# Tuning a nanobody against an Ensifer BON domain-containing protein

The target, a BON domain-containing protein from Ensifer: MVLIAPDGGRPQERSADAAALLASIRCAVSSETTFDTGGLCFRLLGDVVIIEGVLRERDASDTIRRIAEEIAGAERVIVRIGCPLDLPEAK

The starting nanobody: DVQLVESGGGLVQAGGSLRLSCAASGFDSSTPLLYWGRQAPGKGREWVSGILIRSSATAYASSVKGRFTISRDNAKNTLYLQMNNLKPEDTALYYCARLVYVPSRRSNESYWGQGTQVTVSS

The predicted pose of the binder on its target:
Amino acid sequence: MVLIAPDGGRPQERSADAAALLASIRCAVSSETTFDTGGLCFRLLGDVVIIEGVLRERDASDTIRRIAEEIAGAERVIVRIGCPLDLPEAK
Amino acid sequence: DVQLVESGGGLVQAGGSLRLSCAASGFDSSTPLLYWGRQAPGKGREWVSGILIRSSATAYASSVKGRFTISRDNAKNTLYLQMNNLKPEDTALYYCARLVYVPSRRSNESYWGQGTQVTVSS
């Protein structure tokens, strides 16, 4: 019986699912884009995937969000990618 | 119900090859991602490789990249893992899994098969 287990407080119990999700997103982003994505960090905060970094590609955020949402589901992805060739991305 | 049935495991010498298969029914819009995981005795589960159903994009753990290849035969609803240049540290129970998003719980959940044993002797 596990009625009182604080499931969100045990990273190991959910780590295989989280690892599968993040690794799949990372590799999908790397495989489905034409630009270098090696500088991106991928993490899960609660049920939201966060993708952060700096890329020299102006249109990277929308492309990366689309790819990640196909895996994680709509409205579960936050992309915070800056481009040094541009002004800070407006959200 | 979704069923995942792994096969193709066995005993192989280091440097050898094996091809694992996973019969996976229910390839529909609710199953965007299939993957292989493994668990060695006394260790936690490790994600190995995954494939997106829609785009066929693939992903690999760094420990197996370049040696393992994931693939899928859409006509047979079968997921494969080609394992080359096997090492003793690849010894594990290998399982295939579906990772699905469950909206009511706002979580991704895995459904695994029973697994198939791979043993690599030195």
């Amino acid at each position: 019986m596990v009625l009182i287990a604080p499931d969100g407080g045990r990273p190991q119990e959910r780590s295989a699912d989280a690892a599968a999700l993040l690794a799949s997103i990372r590799c999908a982003v790397s495989s489905e884009t034409t630009f270098d994505t090696g500088g991106l960090c991928f993490r899960l905060l609660g049920d939201v995937v966060i993708i952060e970094g700096v890329l020299r590609e102006r249109d990277a955020s929308d492309t990366i969000r689309r790819i990640a949402e196909e895996i994680a589901g709509a409205e579960r992805v936050i992309v915070r990618i800056g481009c040094p060739l541009d002004l800070p991305e407006a959200k | 119900d979704v069923q995942l049935v792994e096969s193709g495991g066995g005993l192989v010498q280091a440097g050898g090859s094996l091809r694992l298969s996973c019969a996976a029914s229910g390839f529909d819009s609710s199953t965007p991602l299939l993957y292989w995981g493994r668990q060695a005795p006394g260790k936690g589960r490790e994600w190995v490789s995954g494939i997106l159903i829609r785009s066929s994009a693939t992903a690999y753990a760094s420990s197996v990249k370049g040696r393992f290849t994931i693939s899928r035969d859409n006509a047979k609803n079968t997921l494969y893992l080609q394992m080359n240049n096997l090492k003793p540290e690849d010894t594990a129970l290998y399982y295939c899994a579906r990772l699905v998003y469950v909206p009511s719980r706002r979580s991704n959940e895995s459904y695994w098969g029973q697994g198939t044993q791979v043993t690599v002797s030195s």

The site is mostly helical. On the target, Ala20, Leu21, Ala23, Ser24 and Cys27 form a largely nonpolar surface, with charged Asp17 and Arg76 nearby. The nanobody meets it with all three binding loops (CDR1, CDR2 and CDR3) and framework Trp47. Numbering is sequential along each chain, not by an antibody scheme.

Each round mutates the best design so far, called the parent sequence. All structures and outcomes here are computed rather than measured, so real binding may differ.

## Tyr101→Asp

Does binding get worse or better with Tyr101→Asp? Worse, the model predicts. In the parent sequence, this CDR3 tyrosine rests against target Arg76. Aspartate might seem a natural partner for arginine, but the variant has no reliable placement on the target, suggesting that a short acid cannot replace the ring's broad surface.

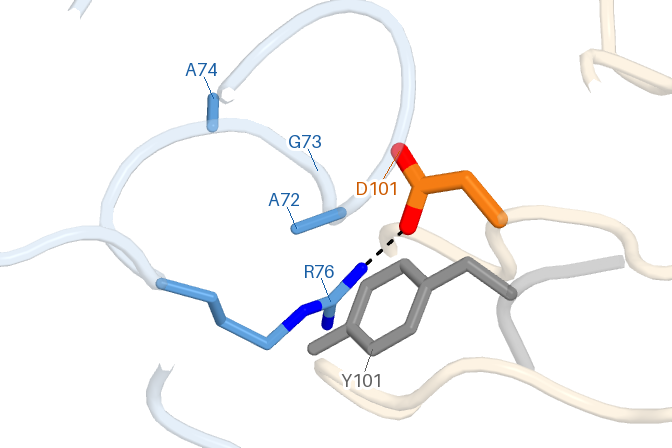
Tyr101→Asp, with the old side chain gray, the new one orange, and target Ala72, Gly73, Ala74 and Arg76 blue. These views use one predicted model apiece and draw its polar contacts as dashes; the text goes by what most predictions agree on, which may be fewer bonds.

## Tyr35→Pro

Is it true that Tyr35→Pro impairs recognition of the target? True, recognition is predicted to suffer. Tyr35 in CDR1 sits on target Ala20, and with proline the model cannot settle on a binding position. Proline removes both the ring and a backbone hydrogen bond donor, so it may disturb the nanobody's fold too.

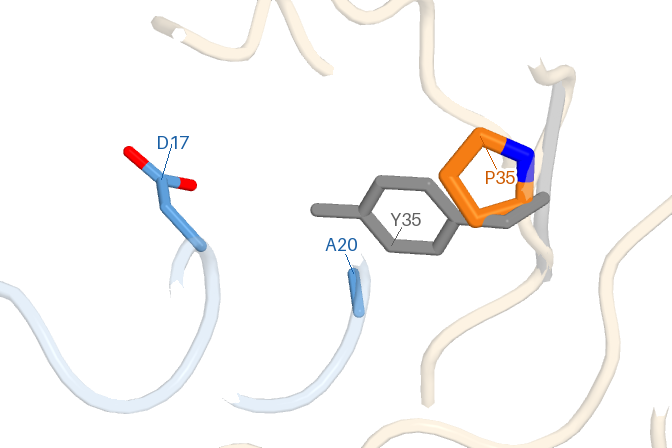
Tyr35→Pro laid onto the parent sequence's pose, with target Asp17 and Ala20.

## Tyr35→Met/Ser110→Asn

Could Tyr35→Met/Ser110→Asn weaken the interaction? Yes, it is expected to. The pair replaces the ring over target Ala20 and the CDR3 serine that hydrogen bonds to target Asp17. The resulting complex is too uncertain to read, and either mutation could be responsible.

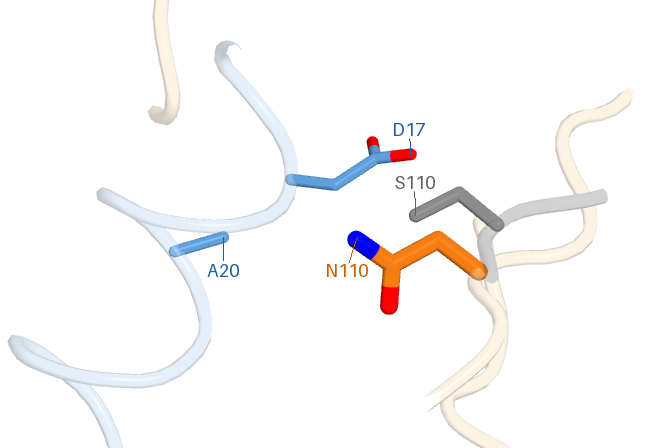
Ser110→Asn beside target Asp17 and Ala20.

## Leu33→Met

Would the Leu33→Met variant bind less well than the parent sequence? No, it is predicted to bind better, and it becomes the new parent. Both side chains reach from CDR1 to target Ser24, but the nanobody shifts. Its Leu52 leaves target Ile71 for Ser24, Cys27 and Ala28, its Tyr101 leaves target Arg76, and its Arg106 loses a salt bridge to target Asp47. Flexible, unbranched methionine may let the nanobody sit more comfortably along the helix.

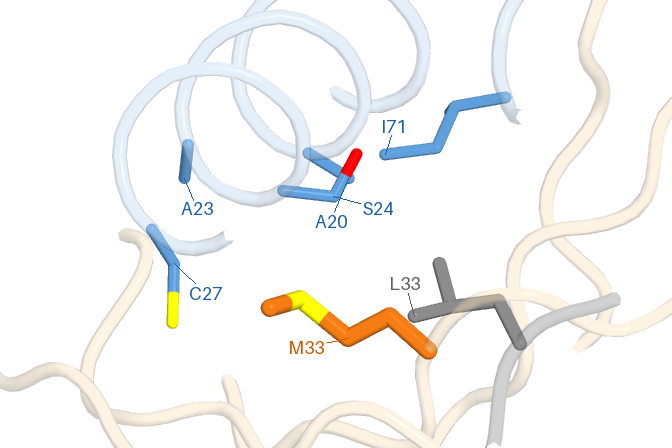
Leu33→Met with target Ala20, Ala23, Ser24, Cys27 and Ile71.

## Asn108→Leu

What does Asn108→Leu do to the interaction? It loosens it sharply in the model. Asn108 in CDR3 lies against target Leu21 while hydrogen bonding to target Arg76 and the backbone of target Ile71. Leucine is similar in size, but its side chain cannot make those bonds, which may be why no dependable pose emerges.

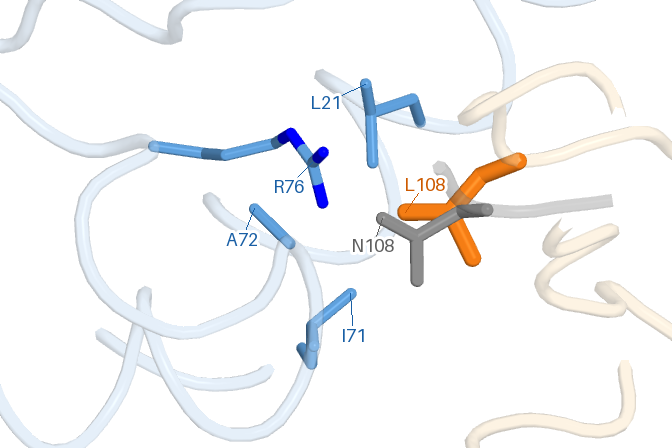
Asn108→Leu among target Leu21, Ile71, Ala72 and Arg76.

## Glu109→Asp

Is Glu109→Asp a good idea or a bad one? Neither, really: predicted binding holds steady, so the parent sequence keeps Glu109. This CDR3 glutamate only grazes target Asp17, whereas aspartate, in a shifted pose, meets target Ser15 and forms a salt bridge with target Arg14.

Nanobody Arg106 regains its bridge to target Asp47, and nanobody Asn108 and Ser110 add contacts with target Asp17. However, nanobody Arg54 loses its bridge to target Glu32, and nanobody Leu52 leaves target Ser24. The gains and losses seem to cancel.

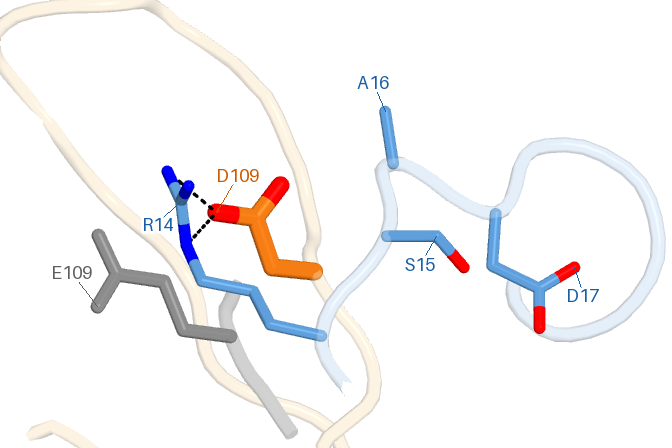
Glu109→Asp near target Arg14, Ser15, Ala16 and Asp17.

## Met33→Arg/Ser110→His

Does binding get worse or better with Met33→Arg/Ser110→His? Far worse, by the prediction. In the parent sequence, Met33 touches target Ser24, and Ser110 hydrogen bonds to target Asp17 through both backbone and side chain. The variant cannot be placed with confidence. A charge on the helix face or crowding at the serine's position could each be the cause.

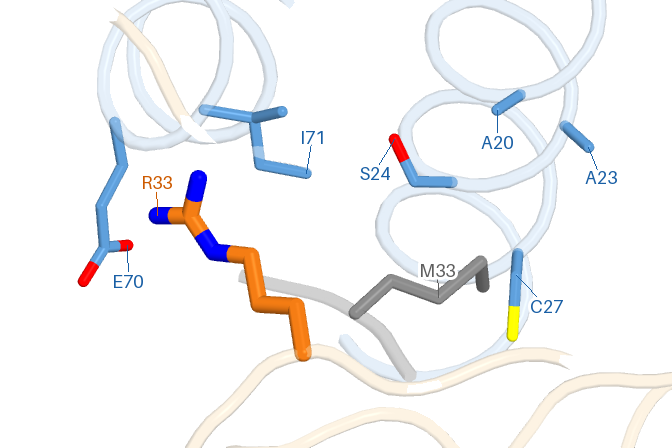
Met33→Arg laid onto the parent sequence's pose, with target Ala20, Ala23, Ser24, Cys27, Glu70 and Ile71.

## Asn108→Glu

Is it true that Asn108→Glu impairs recognition? True, and the predicted loss is large. Glutamate could in principle pair with target Arg76, yet the model finds no convincing arrangement. Like leucine, its side chain cannot donate a hydrogen bond to the backbone of target Ile71, so asparagine's compact amide may be what counts.

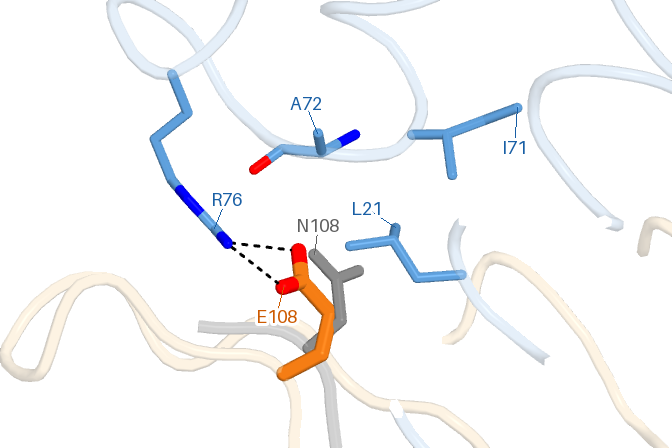
Asn108→Glu among target Leu21, Ile71, Ala72 and Arg76.

## Ser29→Phe/Met33→Phe

Could Ser29→Phe/Met33→Phe weaken the interaction? Unlikely; it is expected to strengthen it, and both CDR1 mutations carry forward. Position 29 makes no consistent target contact before or after. Phe33 keeps methionine's contact with target Ser24 and extends over target Ala20 and Ala23, while nanobody Leu52 loses touch with that serine. Small helix residues plausibly leave room for a flat ring, though this round alone cannot divide the credit.

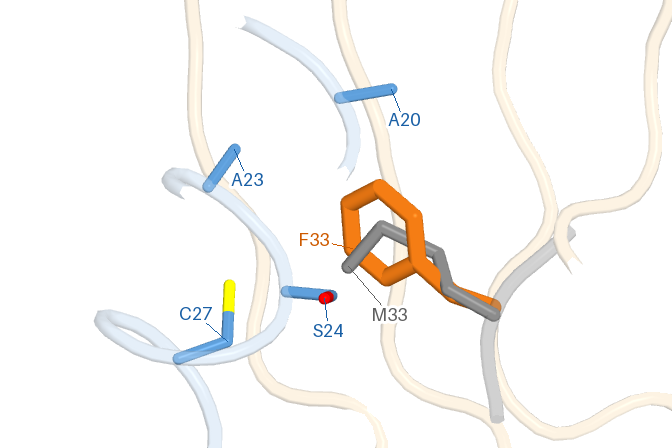
Met33→Phe with target Ala20, Ala23, Ser24 and Cys27.

## Tyr35→Phe

Would the Tyr35→Phe variant bind less well than the parent sequence? No, modelled binding improves, and Phe35 is kept. The ring still covers target Ala20, and the nanobody's framework Trp112 now reaches target Ala16. Only a hydroxyl has gone, which suggests that this polar group is awkward to bury beside the helix.

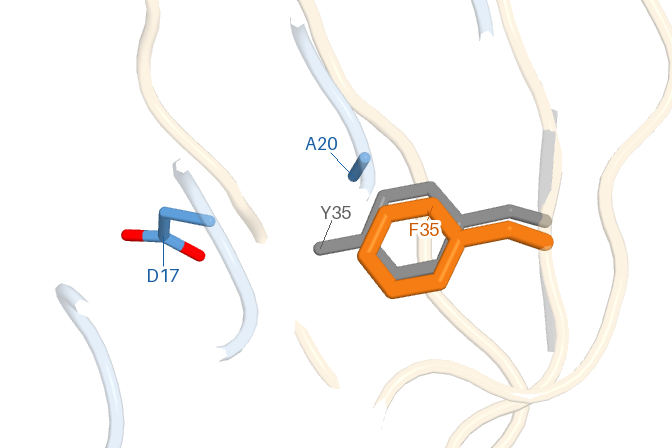
Tyr35→Phe beside target Asp17 and Ala20.

## Phe33→Met

What does Phe33→Met do to the interaction? It is predicted to loosen it greatly. Methionine holds on to target Ser24 but gives up Ala20 and Ala23. As the pose shifts, nanobody Trp47, Ser55 and Ala57 lose their respective contacts with target Ala19, Ser31 and Cys27, and new contacts from nanobody Ala59, Arg106 and Ser110 apparently do not compensate. Because Phe29 stays, this reversal isolates the value of Phe33.

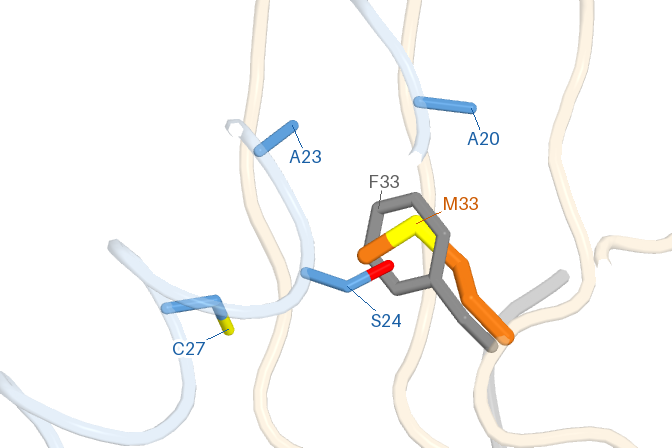
Phe33→Met with target Ala20, Ala23, Ser24 and Cys27.

## Leu52→Ser

Is Leu52→Ser a good idea or a bad one? A bad one, as computed binding drops steeply. Leu52 in CDR2 nestles against target Cys27 and Ala28, while serine merely brushes the cysteine. A small polar residue probably leaves this nonpolar patch poorly covered.

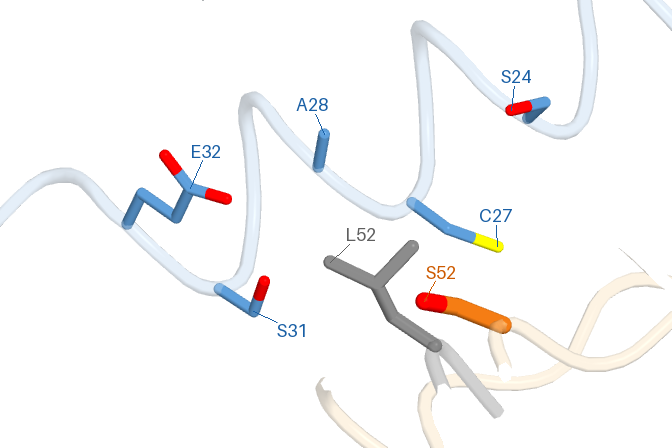
Leu52→Ser facing target Ser24, Cys27, Ala28, Ser31 and Glu32.

## Phe35→Gln

Does binding get worse or better with Phe35→Gln? Much worse, the model predicts. With the ring over target Ala20 replaced by a flexible amide, the nanobody has no well-defined position. That fits a preference for nonpolar surface here, since alanine's methyl group offers glutamine no hydrogen bond.

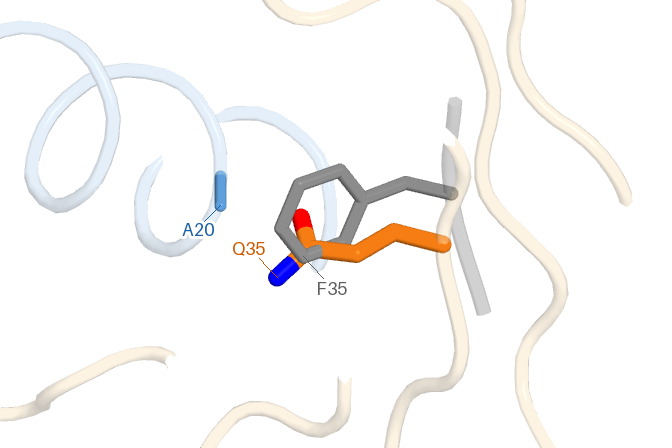
Phe35→Gln beside target Ala20.

## Phe35→Trp

Is it true that Phe35→Trp impairs recognition? True, predicted recognition declines. Tryptophan keeps the contact with target Ala20 and adds target Ala16, but nanobody Trp112 loses its own hold on that residue. The larger ring appears to displace a neighbor, so aromatic character alone seems insufficient.

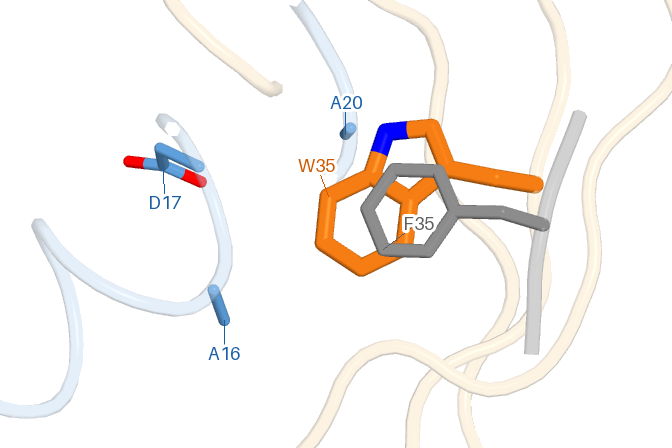
Phe35→Trp beside target Ala16, Asp17 and Ala20.

## Phe33→Ser/Ala57→His

Could Phe33→Ser/Ala57→His weaken the interaction? Yes, and the expected loss is large. Ser33 hydrogen bonds to target Ser24 but lacks the ring's spread over target Ala20 and Ala23. In CDR2, His57 retains alanine's contact with target Cys27 and adds target Ser31, while nanobody Arg106 gains a backbone hydrogen bond to target Arg76. Given the methionine reversal, the missing ring is the likelier cause, but histidine is untested alone.

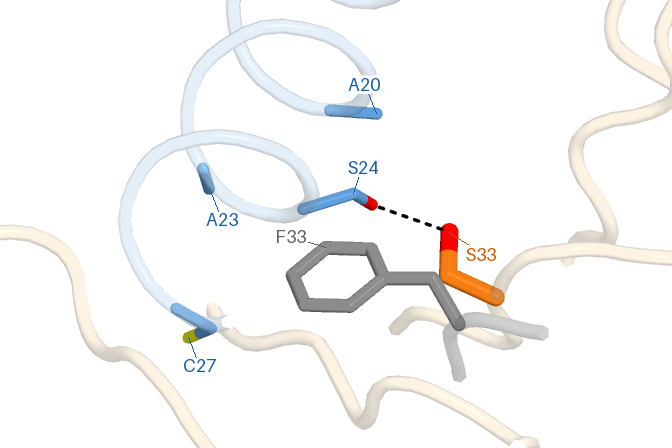
Phe33→Ser with target Ala20, Ala23, Ser24 and Cys27.

## Arg54→His

Would the Arg54→His variant bind less well than the parent sequence? Yes, it is predicted to. Arg54 in CDR2 forms salt bridges with target Glu32 and Glu70, whereas histidine makes no lasting contact. Shorter and mostly uncharged at neutral pH, it probably lacks both the reach and the charge these acids call for.

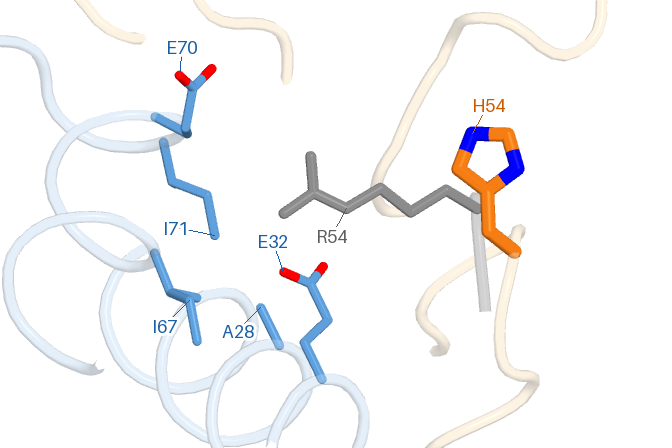
Arg54→His with target Ala28, Glu32, Ile67, Glu70 and Ile71.

## What this target wants from a binder

The best design carries Ser29→Phe/Leu33→Phe/Tyr35→Phe. It is predicted to bind far better than the starting nanobody, although confidence in its interface is only moderate.

Its sequence is: DVQLVESGGGLVQAGGSLRLSCAASGFDFSTPFLFWGRQAPGKGREWVSGILIRSSATAYASSVKGRFTISRDNAKNTLYLQMNNLKPEDTALYYCARLVYVPSRRSNESYWGQGTQVTVSS

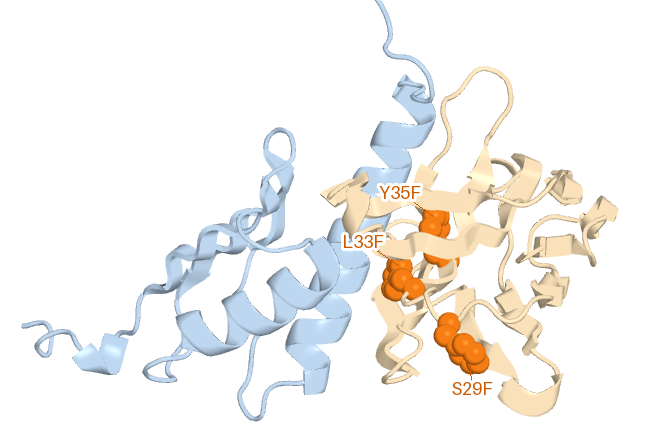
The final complex, with the target pale blue, the nanobody pale orange, and side chains that differ from the start as orange spheres.

The predictions favor nonpolar cover for the target's helix face. At nanobody position 33, phenylalanine does best, spanning target Ala20, Ala23 and Ser24. At position 35, phenylalanine beats the more polar tyrosine and the larger tryptophan, while proline and glutamine fare poorly. Position 52 prefers leucine to serine against target Cys27 and Ala28. Nanobody Trp47, Leu99 and Trp112 extend this cover but are untested, and Phe29 has no demonstrated role.

Around that center, the model favors specific partners: the nanobody's Arg54 for target Glu32 and Glu70, and its Asn108 for target Arg76 and the Ile71 backbone. Nanobody Tyr101, which ends up against target Ala72 and Gly73, is preferred to aspartate in the starting design. Nanobody Ser110 seems worth keeping for its bond to target Asp17, though it is only changed alongside other mutations.

Overall, the predictions argue against shrinking the central side chains or making them polar, overfilling position 35, and giving up the charge at 54 or the amide at 108.